# A nanobody against a DUF469 family protein

We start with a nanobody of 116 residues, whose three CDR loops lie across the strands of a DUF469 family protein from an Acidobacteriota bacterium and reach toward its C-terminal tail. All structures and binding effects here are computed rather than measured, and may be mistaken.

The target: MGMVKSKLKRRLRKKFHLGEFQEFGFDVSVNFKKGNGEIQFDKFWNAFIGEIEKNGLVCGGGGDYNGWQVFVTSERKFASPTSSDKERIRIWLESCFEVENCKVGEFLDAWNDPKWNY

The starting binder: QVQLQESGGGLVQAGGSLRLSCAASGNTFLIFKMGWYRQAPGKEREFVAGIIVRYVRYADSVKGRFTISRDNAKNTVYLQMNSLKPEDTAVYYCAALEFFEEEAYWGQGTQVTVSS

Structure prediction before any mutation:
């Protein structure tokens, strides 16, 4: 079904997560410096989750002791992270001793983005 | 590395239901985005359904009939298949996909056969 967003009724925009019902997120990947162990990984992961959750964000993903990838989004339906949220997380990661490098992706529509390939 | 184990396939009459499971295990915690694909004899593997966090996508051919879900506590992804049709007959594969890479981890597949 082809949809013209501006002409759909609210019920359909909500059903298809369009317009004011869009939810955006962004990817984060991290590569760790050599020598990180299982205990260091657990501590870092818990700290990262705490940083994510400060402003009502959640993430899903995982990795290993070499690095991880997560998708960060809002915990609330019909809400999205802000540019300030993204910048805060990027700065936090860049300040971490354990991090070799990180990549923070562009915002993408979590439900409908065609670049969100499976 | 991540290991994916599918289960729940079998033979079912048209109109019936099956629930597939995909359990992920390994030395590392790795659940990026998860998906189900299927491959019928003589055809290319095709996307069926995918999930990350709460966000789901479906192939048009299965919308309204199939539901993907996950249980993070069990590190398991499910595919509930309702109103099955003979054309749903295929080997169903579970996949774990990376965001910035095109690499995927695949399970061994589970056969689903839908008879008339």
């Amino acid at each position: 079904m082809g949809m013209v967003k501006s002409k759909l009724k609210r019920r359909l925009r909500k059903k298809f997560h369009l317009g004011e019902f869009q939810e955006f997120g962004f990817d984060v990947s991290v590569n760790f410096k050599k020598g990180n162990g299982e205990i260091q990984f657990d501590k870092f992961w818990n700290a990262f989750i705490g940083e994510i959750e400060k402003n009502g964000l959640v993430c899903g993903g995982g990795g290993d002791y070499n690095g991880w990838q997560v998708f960060v989004t809002s915990e609330r339906k019909f809400a999205s992270p802000t540019s300030s949220d993204k910048e805060r997380i990027r700065i936090w990661l860049e300040s971490c001793f354990e991090v070799e490098n990180c990549k923070v992706g562009e915002f993408l529509d979590a439900w409908n983005d065609p670049k969100w390939n499976y | 590395q991540v290991q994916l184990q599918e289960s729940g396939g079998g033979l079912v009459q048209a109109g019936g239901s099956l629930r597939l499971s995909c359990a992920a295990s390994g030395n590392t915690f790795l659940i990026f985005k998860m998906g189900w694909y299927r491959q019928a004899p003589g055809k290319e593997r095709e996307f069926v359904a995918g999930i990350i966090v709460r966000y789901v996508r479906y192939a048009d051919s299965v919308k309204g009939r199939f539901t993907i879900s996950r249980d993070n506590a069990k590190n398991t992804v499910y595919l509930q298949m309702n109103s099955l049709k003979p054309e749903d007959t295929a080997v169903y594969y579970c996949a774990a996909l990376e965001f910035f890479e095109e690499e995927a981890y695949w399970g061994q597949g589970t056969q689903v056969t839908v008879s008339s």

Numbering is sequential along each chain, not by an antibody scheme. In CDR1, the binder's Phe29 and Phe32 rest on the target's glycine stretch, Gly61 to Gly63. In CDR2, Ile52 and Tyr55 both meet target Phe71. In CDR3, Phe99 and Phe100 cover the strands around target Asp27 and Gln69. Each mutant is compared with the best design so far, the template.

## 1. F32I + G50P

F32I + G50P is predicted to render the binder far less sticky toward the target. In the template, Phe32 rests on target Gly61 and Gln69, while Gly50 makes no lasting contact. The mutant has no reliable pose to inspect. Proline may distort the binder's strand, but we cannot separate the substitutions.

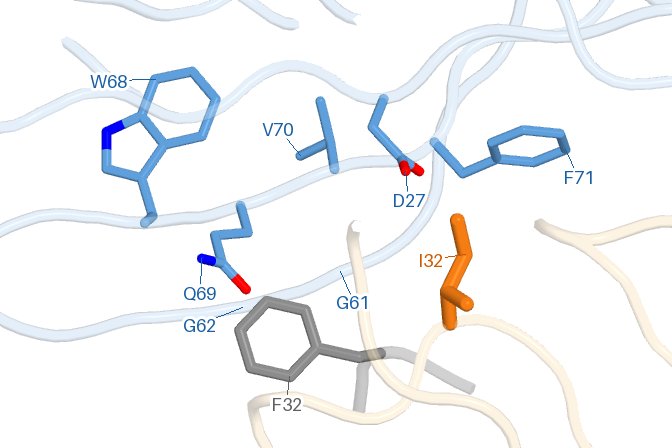
F32I near target Gly61 and Gln69, with the old side chain gray, the new one orange and target residues blue. Only one of the repeated predictions is pictured each time, with dashes for its possible hydrogen bonds; a bond that most other predictions lack is treated as absent in the text.

## 2. F32Y + Y55N

Now we look at F32Y + Y55N, and the predicted call is reduced binding. The binder's Tyr32 adds hydrogen bonds to target Gln69. But Asn55 gives up the tyrosine's packing and hydrogen bonds at target Glu23 and Thr73, and its contact with Phe71, holding only Ala110 and Trp111. Losing that broad ring plausibly outweighs the gain.

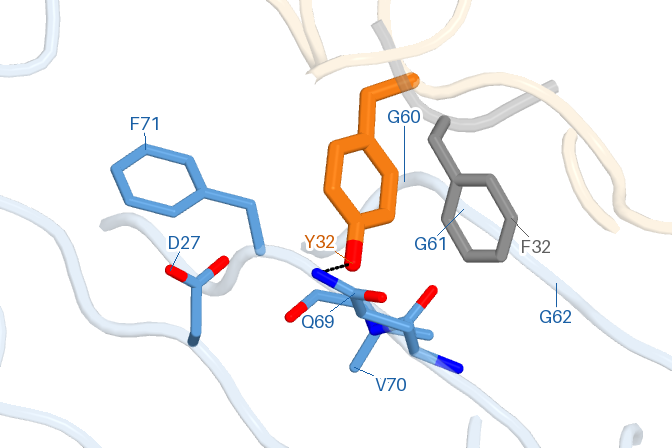
F32Y beside target Gly60, Gly61, Gln69 and Val70.

## 3. F32N + I52G

When F32N + I52G is applied, contact with the target is expected to weaken sharply. No dependable pose emerges. Glycine removes the side chain that lay against target Phe71 and Trp116, and asparagine replaces the ring over Gly61. Lost hydrophobic packing is a reasonable guess.

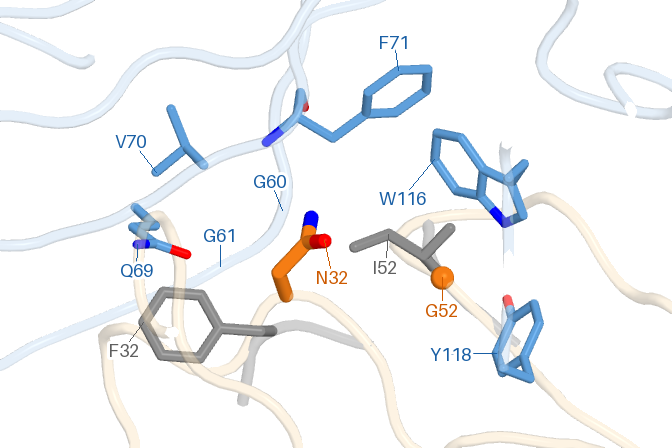
F32N + I52G laid onto the template's pose, near target Gly61, Gln69, Phe71 and Trp116.

## 4. Y55R + F100M

Should the binder carry Y55R + F100M, its predicted affinity falls steeply, and its placement becomes uncertain. Flexible chains replace both the ring by target Phe71 and Trp111 and the ring over Asp27, Ser29 and Lys103. Arginine might have paired with target Glu23, but we see no sign of a benefit.

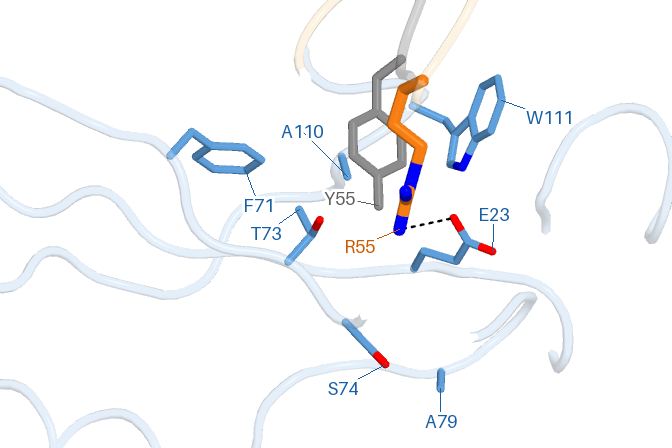
Y55R near target Glu23, Phe71, Thr73 and Trp111.

## 5. L30R + Y55H

Here we model L30R + Y55H, and it appears to impair binding severely, leaving no trustworthy pose. The binder's Leu30 only grazed target Gly62 and Gly63, whereas Tyr55 was deeply engaged. Histidine is aromatic but shorter, and may not span the same site, though the new arginine could also be responsible.

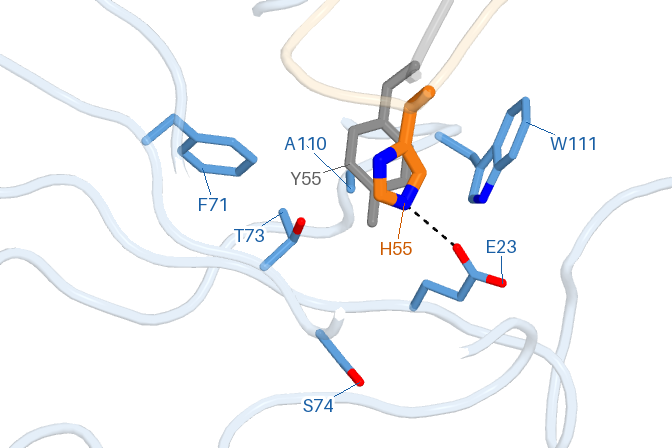
Y55H near target Glu23, Phe71, Thr73 and Trp111.

## 6. K33V + I51Y

K33V + I51Y renders the modeled binder less sticky. Its Lys33 brushed target Asn117, Val33 brushes Trp116, and neither residue at 51 holds a contact. The cost may be indirect, since the binder's Tyr55 loses target Phe71 and its hydrogen bond to Thr73.

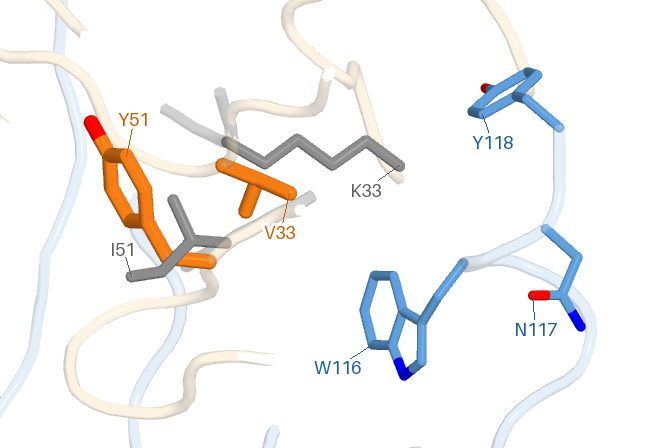
K33V + I51Y with target Trp116, Asn117 and Tyr118.

## 7. G50S + F99S

For G50S + F99S, the prediction is reduced binding. The binder's Phe99 covered target Asp27, Val70 and Phe71 and made a backbone hydrogen bond to Gln69. Ser99 merely skims Gln69, probably too small to cover that surface. Ser50 offers only a light touch on target Trp116.

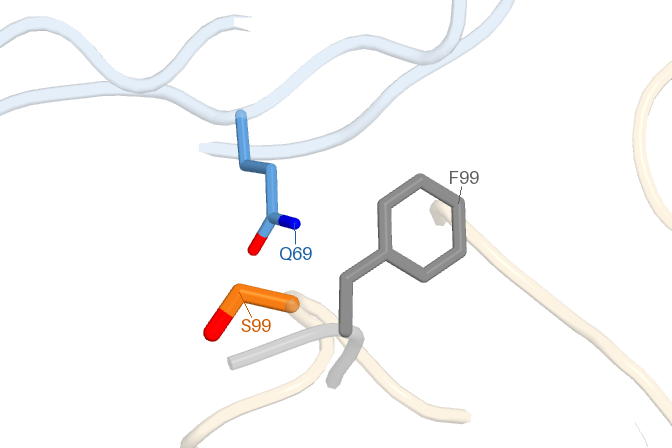
F99S near target Gln69, with the template laid onto the mutant's pose.

## 8. F32A + K33R

With F32A + K33R applied, contact with the target is expected to strengthen. Ala32 gives up the ring's packing and just grazes target Gly60 and Gly61. Where lysine hardly reached the target, Arg33 forms a salt bridge with Asp27 and lies against Trp116, despite the like charge of nearby Lys115.

Arginine's flat, charged tip suits a site that is both acidic and aromatic, and alanine may let the loop settle, as binder Leu30 gains a backbone hydrogen bond with target Gly62. The credit belongs to the pair, and this mutant becomes the template.

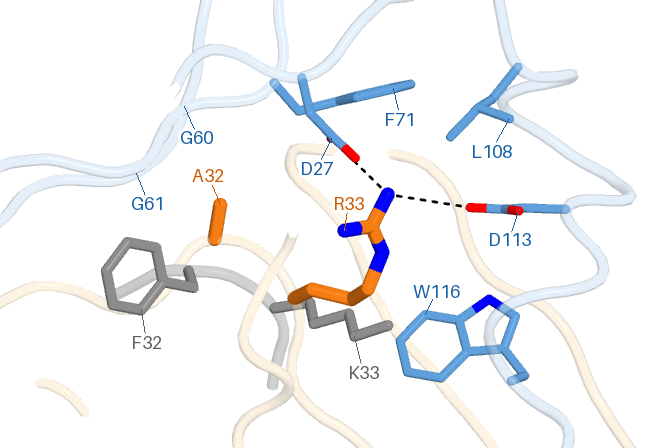
F32A + K33R among target Asp27, Gly60, Gly61 and Trp116.

## 9. I51L + F100L

Should the binder carry I51L + F100L, its predicted affinity holds about steady. Either residue at 51 only brushes target Trp116. Leu100 retains target Asp27, Val28, Ser29 and Lys103 but loses Val104 and Gly105, so a smaller hydrophobic group seems adequate. We keep the template.

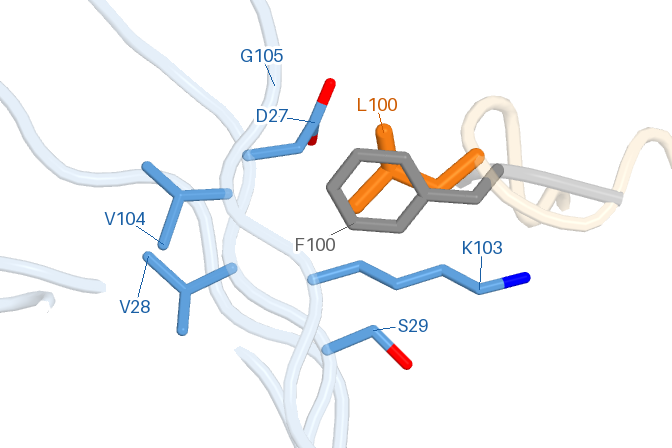
F100L over target Asp27 to Ser29 and Lys103 to Gly105.

## 10. I52L + E98L

What we model here is I52L + E98L, and it appears to enhance binding. Leu52 keeps target Phe71 but releases Trp116, and Leu98 gives up the glutamate's hydrogen bond to target Gln69. Those losses do not explain a gain. Adjustments elsewhere may: binder Arg33 and Leu97 now pack against target Lys115, and binder Thr28 hydrogen-bonds to target Asp64. Both substitutions enter the template.

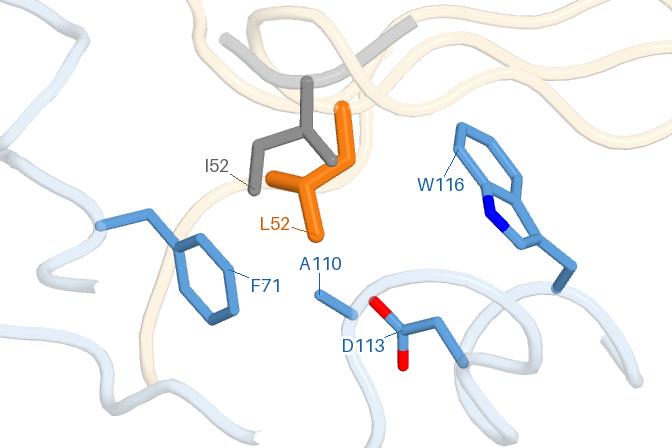
I52L beside target Phe71 and Trp116.

## 11. L52Y + E103L

L52Y + E103L is predicted to make the binder much less sticky. Tyr52 touches more than leucine did, adding target Gly60, Gly61 and Trp116, plus hydrogen bonds to the backbone. Yet binder Phe47 and Leu97 both lose Trp116, so the larger ring may crowd the site. Leu103 also drops the glutamate's faint contact with target Tyr118.

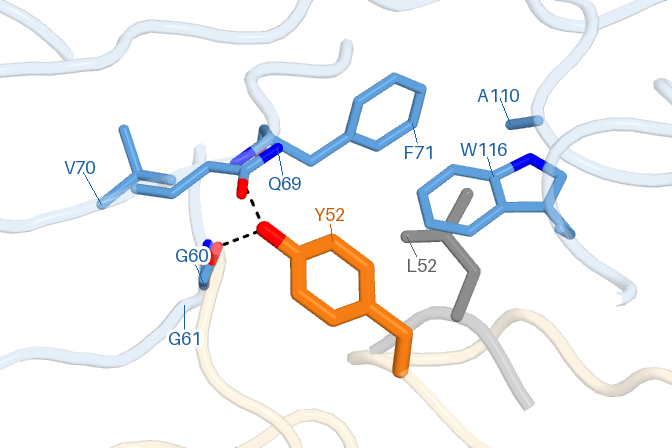
L52Y among target Gly60, Gly61, Phe71 and Trp116.

## 12. G50L + E103I

Turning to G50L + E103I, the computed call is reduced binding. The binder's Gly50 sat lightly by target Trp116; Leu50 instead presses on Tyr118, and Ile103 loses touch with the target. The pose shifts, and binder Arg33 parts from target Asp27. Position 50 may have little room for a side chain.

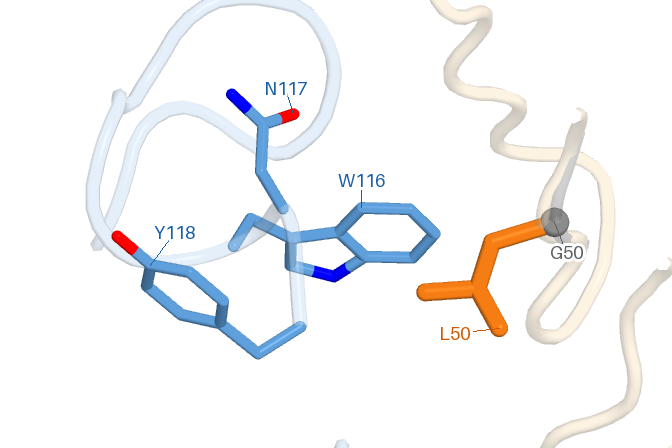
G50L near target Trp116 and Tyr118, with the template laid onto the mutant's pose.

## 13. G35E + V53L

When G35E + V53L is applied, the modeled hold on the target weakens. Glu35 finds no partner where glycine grazed target Trp116. Leu53 keeps target Gly60 but trades Phe71 for Val58 and Cys59. The binder moves, and its Arg33 loses the salt bridges to target Asp27 and Asp113. Added bulk at either position could be the cause.

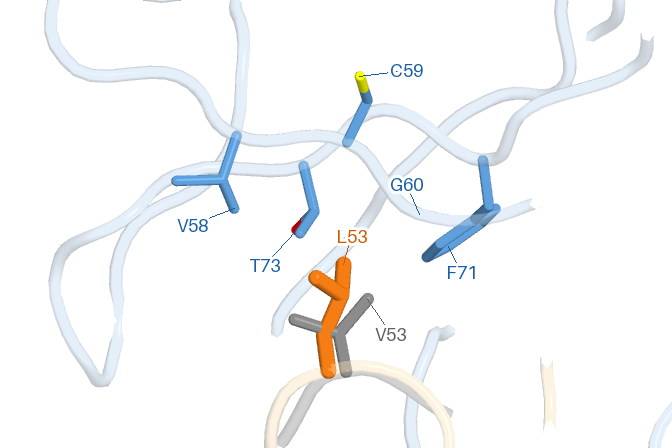
V53L near target Val58 to Gly60 and Phe71, with the template laid onto the mutant's pose.

## 14. I51Y + L97Y

Should the binder carry I51Y + L97Y, its expected affinity drops sharply. Leu97 nestled against target Lys115 and Trp116, but Tyr97 meets Tyr118 instead, and the light touch from position 51 also moves from Trp116 to Tyr118. The pose shifts, separating binder Arg33 from target Asp27. Perhaps the rings are too bulky for this arrangement.

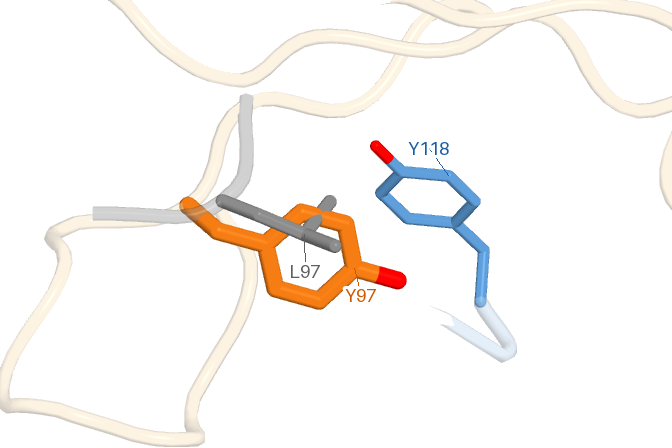
L97Y by target Tyr118, with the template laid onto the mutant's pose.

## 15. R33Y + F99W

Modeled here is R33Y + F99W, which appears to impair binding greatly. Tyr33 still meets target Trp116, but loses Lys115 and, being uncharged, the salt bridges to Asp27 and Asp113. Trp99 keeps much of the old packing but loses target Val70 and the backbone hydrogen bond to Gln69. Both charge and fit probably suffer.

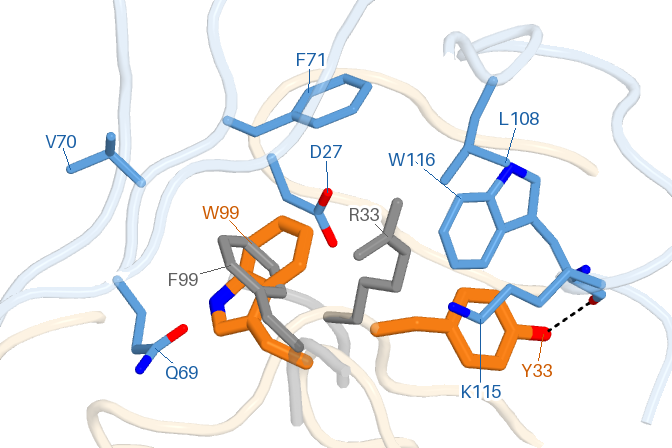
R33Y + F99W among target Asp27, Gln69, Phe71 and Trp116.

## 16. F29H + R54H

F29H + R54H is predicted to render the binder stickier. His29 rests on target Gly63 as phenylalanine did, and His54 swaps light touches on target Val58, Thr73 and Ser74 for one on Trp111. Binder Leu30 gains target Gln69 and binder Tyr37 packs against Trp116, while Arg33 loses its bridge to Asp27. These contacts offer no clear explanation. The mutant becomes the template.

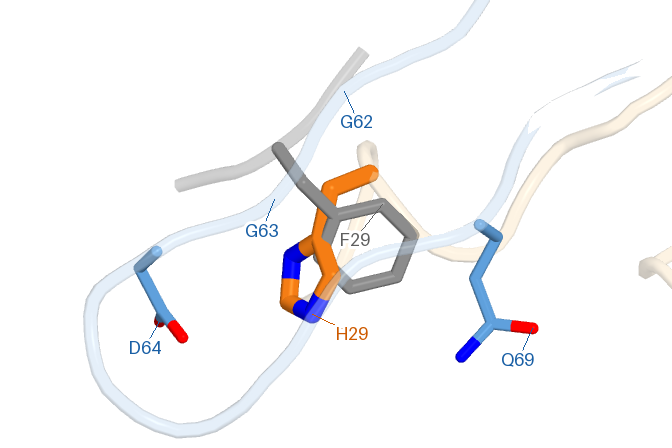
F29H beside target Gly62, Gly63 and Asp64.

## What this target wants

The best design overall carries F29H + F32A + K33R + I52L + R54H + E98L. It is predicted to bind far better than the starting binder, with a confidently modeled interface.

Its sequence: QVQLQESGGGLVQAGGSLRLSCAASGNTHLIARMGWYRQAPGKEREFVAGILVHYVRYADSVKGRFTISRDNAKNTVYLQMNSLKPEDTAVYYCAALLFFEEEAYWGQGTQVTVSS

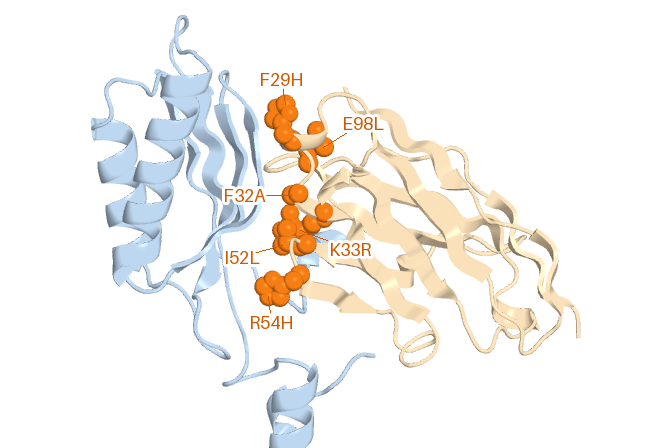
The final complex, with the target pale blue, the binder pale orange and side chains that differ from the start as orange spheres.

Since substitutions always came in pairs, our preferences for single positions are inferences. The predictions favor hydrophobic cover for the target's strands. Binder Leu52 and Val53 sit on Phe71, Tyr55 spans Phe71, Thr73 and Trp111, and Phe99 lies across Asp27 and Gln69 to Phe71. Next door, position 100 seems to accept phenylalanine or leucine.

At the target's tail, they favor binder Arg33, pairing with Asp113 and lying against Trp116, which binder Tyr37, Phe47 and Leu97 also surround. Binder Arg57 adds a hydrogen bond to the Asp113 backbone. Over the target's glycines, alanine suffices at 32 when paired with Arg33.

The predictions discourage replacing the binder's Arg33, Tyr55 or Phe99, adding side chains at Gly35 or Gly50, putting tyrosine at 51, 52 or 97, stripping 52 to glycine, or making 103 hydrophobic. They favor side chains sized to fit around the target's Phe71 and Trp116 while leaving the binder's pose undisturbed.